The target was a copper amine oxidase-like N-terminal domain-containing protein from unclassified Gloeobacterales, possibly a single domain of it, and the binder was a nanobody. Both chains are numbered sequentially, without an antibody numbering scheme.

Target sequence: MAEPTAVASEPVILLDVTMTDGQPYVSLMDVANRLKAKLEVLAEERVVRLIYGDLQASIGENALLSVNQQLVLLSIPPYWSKDEMFVPLDAVQKIFYADIRWRIQTRQVVFLLPRRLGAER

Starting nanobody: EVQLVESGGGLVQAGGSLRLSCVASGITVSTAMLAWYRQPPGNERDWVATIGGDKTAYADSVKGRFTVSRDNAKNTLYLQMNSLEPEDTATYYCWDWPNLIWGQGTLVTVSS

Computed backbone of the complex, before any changes:
């Protein structure tokens, strides 16, 4: 059964979960690849700047981040490993205003992103 | 031009207390996003605490023992360290988070 036109739905991204010290994380590179977002990597400082349309975030190994000049408190700090940043699940929720759903069988998480309607963000 | 100067480090016995200071110039501490990091001997720098706006955040290893604060009149960031443990031995740095500028560090040694 094929549909010539899909019904409009909320944007959805599926990400693999990495468990580190008993806590779930996702690769920030993986997030950016799925969203077609840009990362500016400052490897010496272990900081990544994420750019997605008008959304700009600075992510480092501390739990208080800056997103469009607003402060975002995370449950645990991101960590740097093997030249990339891993972020806790609530980072994606809070940076992108996303809802999450866990897929236990495949160790994946689904993020449901809001539709953007002009200046509402 | 931004400059950050740490002071207040020293030798202290386990269970003791110290207060570190970071005097800033070129930025206004009351509106800045500032952090404390530490580098234990032979290890990488670890995040300790951050203050920005009306929010603070702490690494789990220091929660309940360390308090970050500001004195806006002196343009100074503080780190109050209580119940110190030998594992807190490190060089402590303050860091202007968005501008990626940090100071020279101040050494804290906690003896058994």

The site spanned target strands and loops and one helical residue, Glu45. It combined charged side chains (Glu45, Arg46, Arg49) and polar ones (Ser58, Asn62) with hydrophobic ones (Val47, Leu64, Leu71). All structures and effects described here were computed for the modelled interface, and none was measured. Each design was made by mutating the running best, initially the starting nanobody, and was compared with it.

Design 1 carried Gly52→Ile + Pro98→Phe, and the predicted effect on affinity was severely detrimental. Gly52 in CDR2 had grazed the target's Leu64 and Leu71, while Pro98 in CDR3 had made a backbone hydrogen bond to its Arg49. The variant could not be placed reliably on the target. Either larger side chain may have crowded the interface.

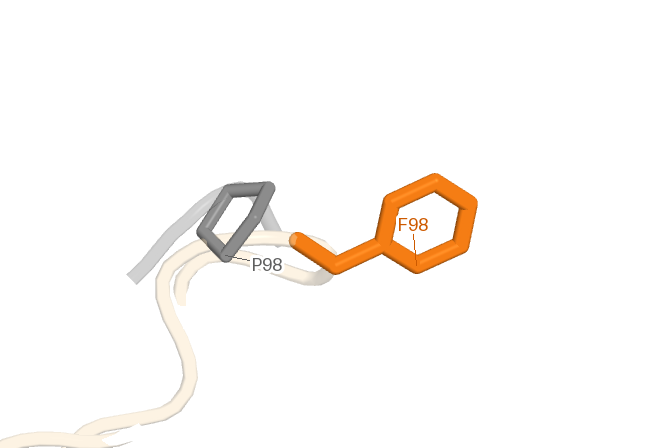
Pro98→Phe laid onto the earlier design's pose, with the old side chain gray and the new one orange; target residues, blue in these close-ups, are too distant to appear here. Dashes in these pictures mark polar contacts in a single prediction; the text counts only contacts that most of the models share.

When Trp95→Arg was introduced in design 2, the complex was predicted to be tighter. The CDR3 tryptophan had only brushed the target's Glu45 and Val47, whereas arginine formed a salt bridge with Glu45, a likely source of the gain. The binder's Met33, Trp47 and Pro98 also gained packing against target Leu65, Glu61 and Ser58, respectively. This design became the running best.

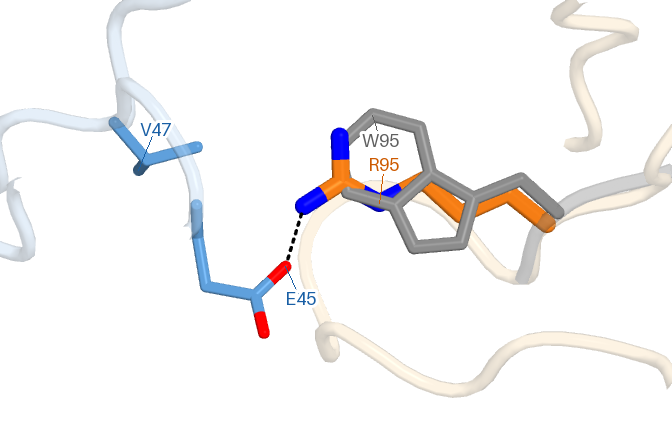
Trp95→Arg beside target Glu45 and Val47.

With Met33→Phe + Thr50→Asn, design 3 was expected to bind far less tightly. Met33 in CDR1 had rested on the target's Leu64, Leu65 and Leu71. Thr50 in CDR2 had hydrogen-bonded to target Asn62 and packed against it and Leu64. No dependable pose emerged. A rigid ring may have fitted the leucines less well than flexible methionine, or asparagine may have been too polar beside Leu64.

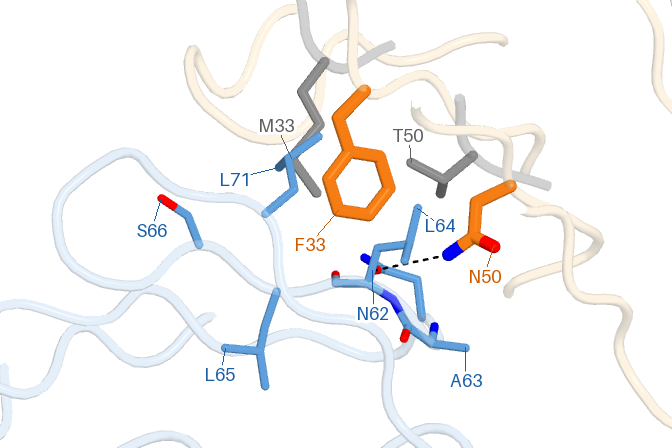
Met33→Phe + Thr50→Asn near target Asn62, Leu64, Leu65 and Leu71.

For design 4, Thr50→Val + Trp97→Phe, binding was expected to be stronger than that of the running best. Valine, similar in shape to threonine but lacking its hydroxyl, lost the hydrogen bond to target Asn62 and kept the packing on Asn62 and Leu64. In CDR3, Trp97 had lain against the target's Ser58, Ile59, Asn62 and Leu65, of which phenylalanine retained only Asn62. The binder also lost the packing of Met33 on Leu65 and of Pro98 on Ser58, and a hydrogen bond from Trp47 to Asn62. These losses did not explain the gain, though a nonpolar valine may have suited Leu64. Both mutations were carried forward.

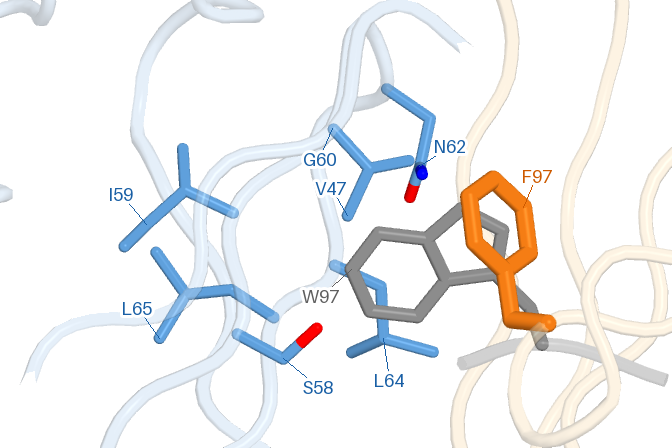
Trp97→Phe near target Ser58, Ile59, Asn62 and Leu65.

Modelling of design 5, Phe97→Pro + Pro98→Ile, indicated improved binding. Proline at 97 gave up the ring's packing on target Asn62 and only skimmed that residue and Val47. Pro98 had by then been in marginal contact with target Arg49, and Ile98 restored the backbone hydrogen bond. Shifting the conformationally restricted proline by one position may have reshaped CDR3 favorably, although neither mutation was tested alone. The pair entered the running best.

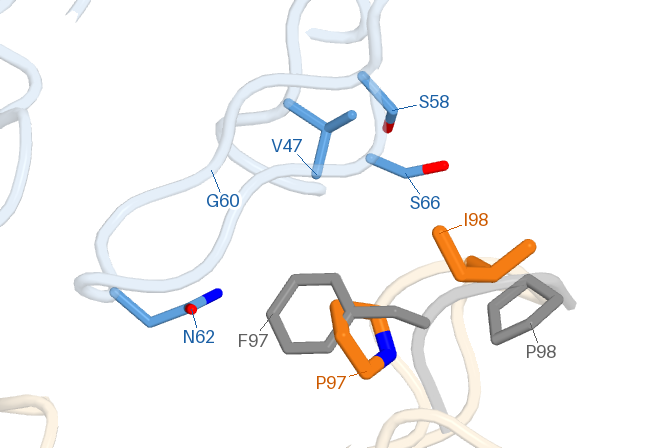
Phe97→Pro + Pro98→Ile near target Val47, Ser58 and Asn62.

In design 6, the predicted effect of Arg95→Glu on affinity was strongly detrimental. Arginine had engaged the target's Glu45 through both a salt bridge and a hydrogen bond to its backbone. Glutamate made no persistent target contact, consistent with repulsion between like charges. Elsewhere, the binder's Lys55 lost its packing on target Leu71, and its Tyr37 gained a hydrogen bond to target Asn62.

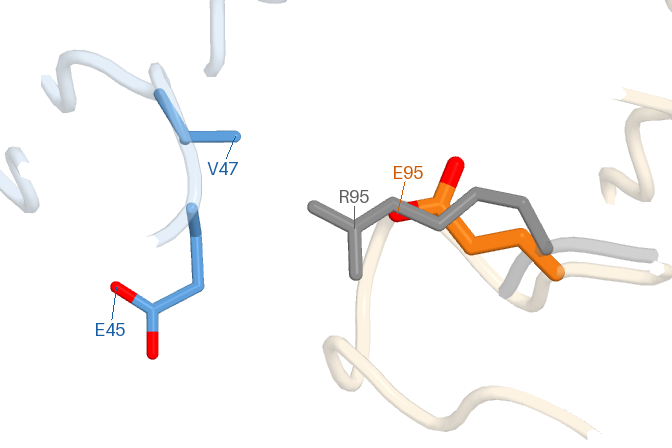
Arg95→Glu beside target Glu45 and Val47.

When Gly53→Ser + Ile98→Leu were introduced in design 7, the modelled complex was much weaker. Gly53 in CDR2 had lightly touched the target's Leu71, and Ile98 had held the backbone bond to its Arg49. The variant had no credible binding orientation. Both mutations were chemically modest, but losing either glycine's flexibility or isoleucine's β-branching could have altered a loop's shape.

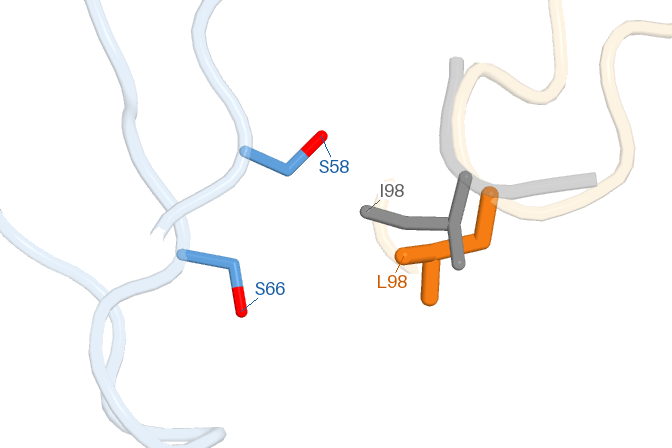
Ile98→Leu laid onto the earlier design's pose, near target Ser58 and Ser66.

With Pro97→Val + Leu100→Tyr, design 8 was expected to bind less tightly. Val97 brushed only Asn62 of the target. In CDR3, Leu100 had packed against target Glu45 and Val47, and tyrosine extended this contact to Leu42. However, the backbone bond between binder Ile98 and target Arg49 disappeared, suggesting that the bulkier ring or the loss of proline had displaced the loop.

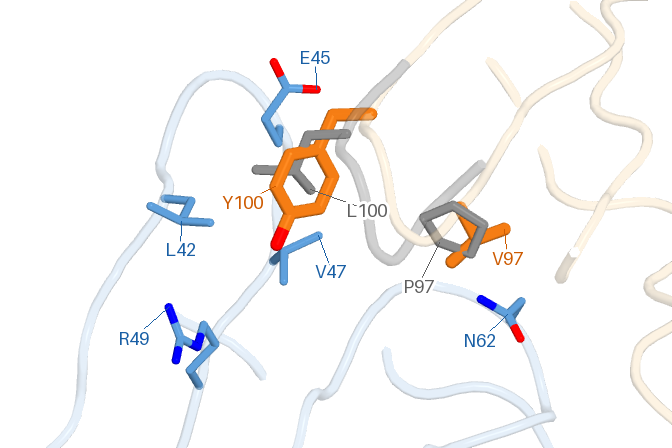
Pro97→Val + Leu100→Tyr near target Leu42, Glu45, Val47, Arg49 and Asn62.

For design 9, Arg95→Leu, predicted binding was far weaker than that of the running best, and the pose was uncertain. Leucine could supply neither the salt bridge nor the side-chain hydrogen bond that arginine made with target Glu45. Simply avoiding a negative charge here therefore appeared insufficient.

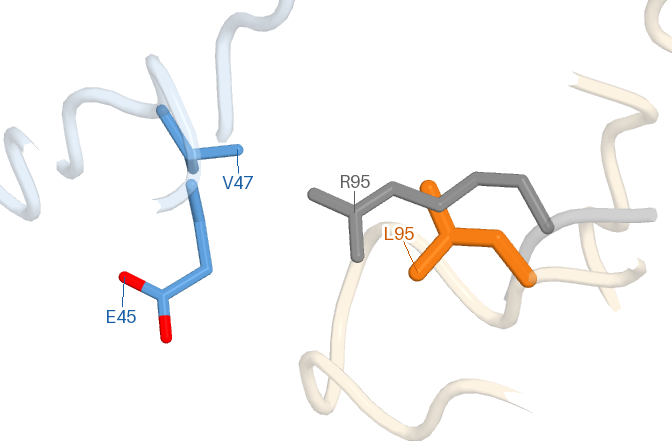
Arg95→Leu beside target Glu45 and Val47.

Modelling of design 10, Met33→Phe + Leu100→Asp, indicated greatly impaired binding, with no reliable pose. In the running best, Met33 lay against target Leu64, and Leu100 against target Glu45 and Val47. Aspartate would have replaced hydrophobic packing with a negative charge beside Glu45. Phe33 had also been present in design 3, but its own effect was not isolated in either case.

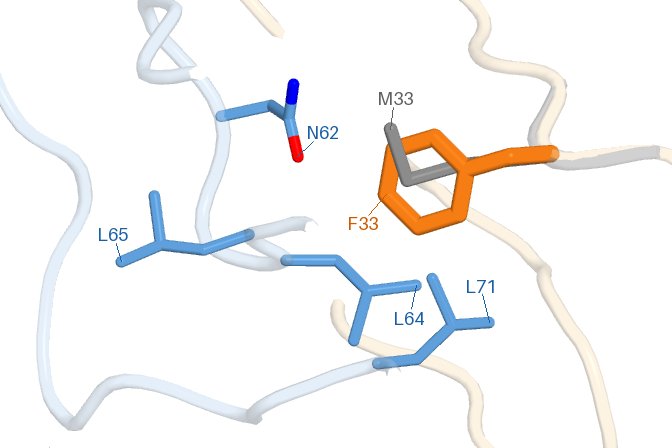
Met33→Phe laid onto the earlier design's pose, near target Asn62, Leu64, Leu65 and Leu71.

In design 11, the predicted effect of Leu100→Asn on affinity was highly detrimental, and the binder's placement became uncertain. Asparagine is close to leucine in size but polar, so the result suggested that packing on the target's Val47 and Glu45 required a nonpolar side chain.

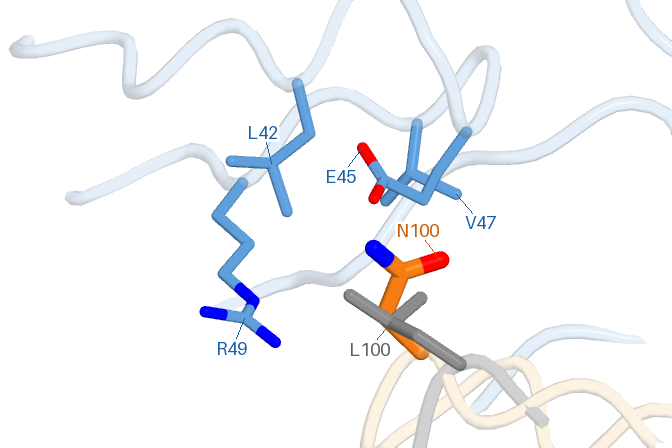
Leu100→Asn near target Leu42, Glu45, Val47 and Arg49.

When Leu100→Val was introduced in design 12, the complex was predicted to be about as tight as before. Valine preserved the packing on target Glu45 and Val47 and also met Leu42, while the binder's Trp102 gained a hydrogen bond to Glu45. A smaller aliphatic residue was thus tolerated, but the added contacts brought no clear advantage, and Leu100 was retained.

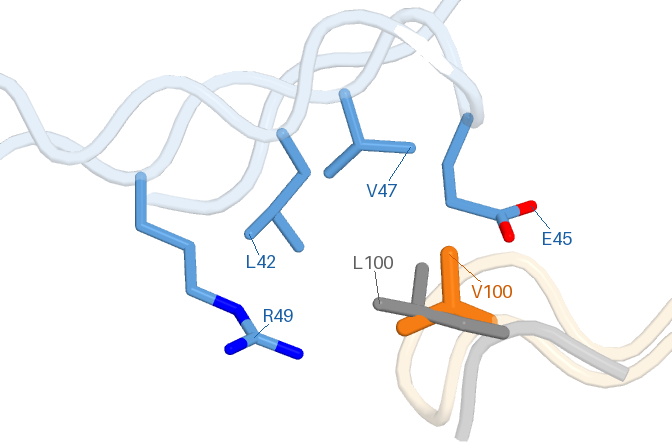
Leu100→Val near target Leu42, Glu45, Val47 and Arg49.

With Arg95→Trp, design 13 was expected to bind much less tightly. Restoring the starting residue removed the positive charge paired with target Glu45 and left no convincing pose. This agreed with design 2, which had made the opposite exchange in an earlier background.

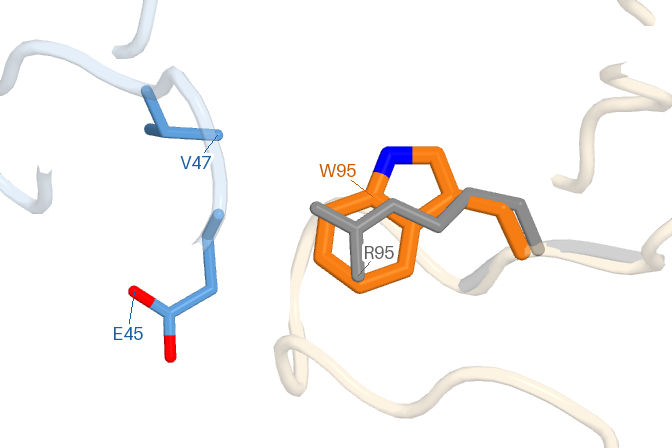
Arg95→Trp beside target Glu45 and Val47.

For design 14, Ala57→Pro + Leu100→Tyr, binding was expected to fall far below that of the running best. Ala57 in CDR2 had just reached the target's Ala63 and Leu73, while Leu100 had sat against its Glu45 and Val47. The variant could not be positioned with confidence. Proline may have distorted the CDR2 backbone, adding to any crowding by tyrosine.

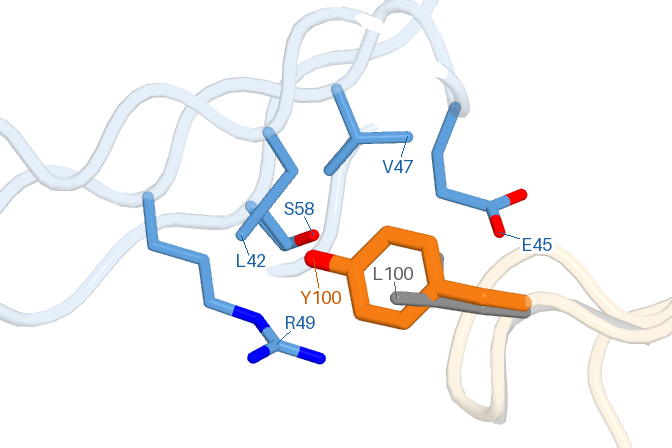
Leu100→Tyr laid onto the earlier design's pose, near target Leu42, Glu45, Val47 and Arg49.

Modelling of design 15, Gly52→Phe, indicated sharply impaired binding and gave no trustworthy pose. Although the target's neighboring Leu64 and Leu71 were hydrophobic, glycine already grazed them without any side chain. There was probably no room for a ring, or the loop needed glycine's backbone freedom.

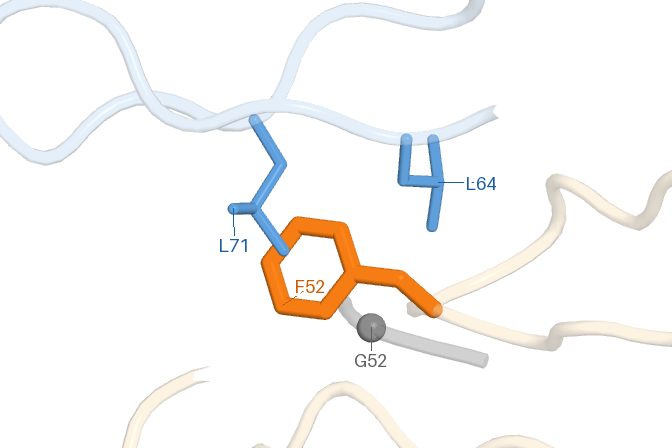
Gly52→Phe beside target Leu64 and Leu71.

In design 16, the predicted effect of Ile51→Trp + Gly52→Trp on affinity was severely detrimental, without a well-defined pose. Both CDR2 residues had been in light contact with target Leu64, and Gly52 with Leu71 as well. The result matched those of the other bulky replacements at 52, leaving the contribution of Trp51 unknown.

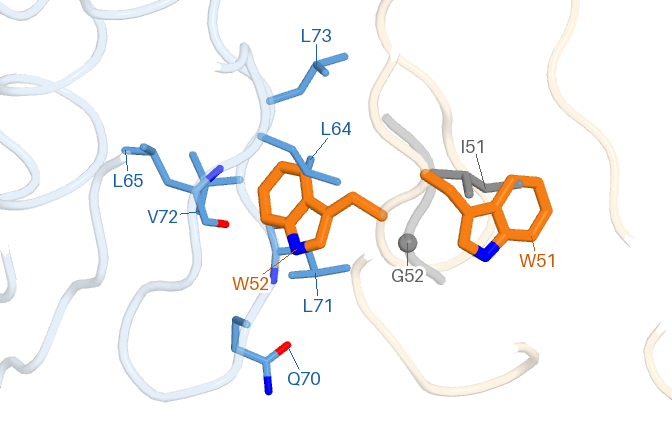
Ile51→Trp + Gly52→Trp laid onto the earlier design's pose, near target Leu64, Leu65, Leu71 and Leu73.

When Leu100→Phe was introduced in design 17, the modelled complex was far weaker. The ring kept leucine's contacts with target Glu45 and Val47 and added Leu42 and Arg49. However, binder Ile98 lost its backbone bond to Arg49, as in design 8, and binder Val50 lost its packing on target Asn62. The aromatic side chain apparently enlarged its own footprint at the expense of the surrounding fit.

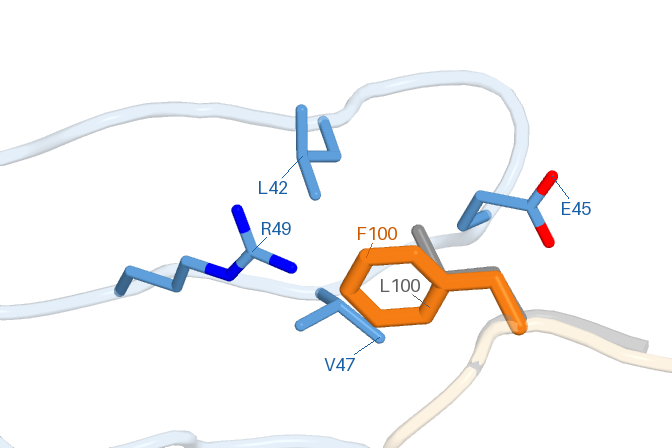
Leu100→Phe near target Leu42, Glu45, Val47 and Arg49.

The best design overall was design 5, which differed from the start by Thr50→Val + Trp95→Arg + Trp97→Pro + Pro98→Ile. It was predicted to bind far better than the starting nanobody, although confidence in its interface was only moderate.

Final nanobody: EVQLVESGGGLVQAGGSLRLSCVASGITVSTAMLAWYRQPPGNERDWVAVIGGDKTAYADSVKGRFTVSRDNAKNTLYLQMNSLEPEDTATYYCRDPINLIWGQGTLVTVSS

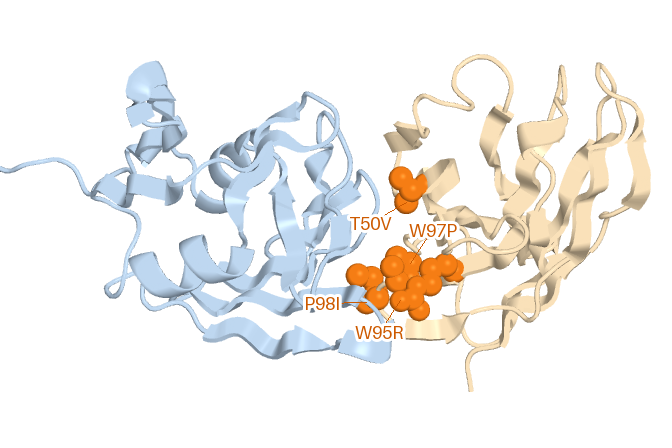
The whole final complex, with the target pale blue, the binder pale orange and side chains that differ from the start as orange spheres.

The predictions favored a binder that paired with the target's charges and fitted closely against its hydrophobic surface. The clearest preference was for arginine at binder position 95, opposite target Glu45, where acidic, aliphatic and aromatic alternatives all fared much worse. Position 100 favored an aliphatic residue, leucine or valine, against target Glu45 and Val47. Pro97 and Ile98 were favored as a pair, with a backbone hydrogen bond to target Arg49.

Around the target's Leu64, the preferred design used Met33, Val50 and Lys55, the lysine also reaching Leu71, and kept glycine at 52. Framework residues, never mutated here, completed the interface: Glu44 formed a salt bridge with target Arg46, Tyr37 hydrogen-bonded to the backbone of target Glu61, and Trp47 covered target Glu61, Asn62, Ala63 and Pro77. The predictions argued against bulk at 52, polar or aromatic side chains at 100, and loss of the arginine at 95.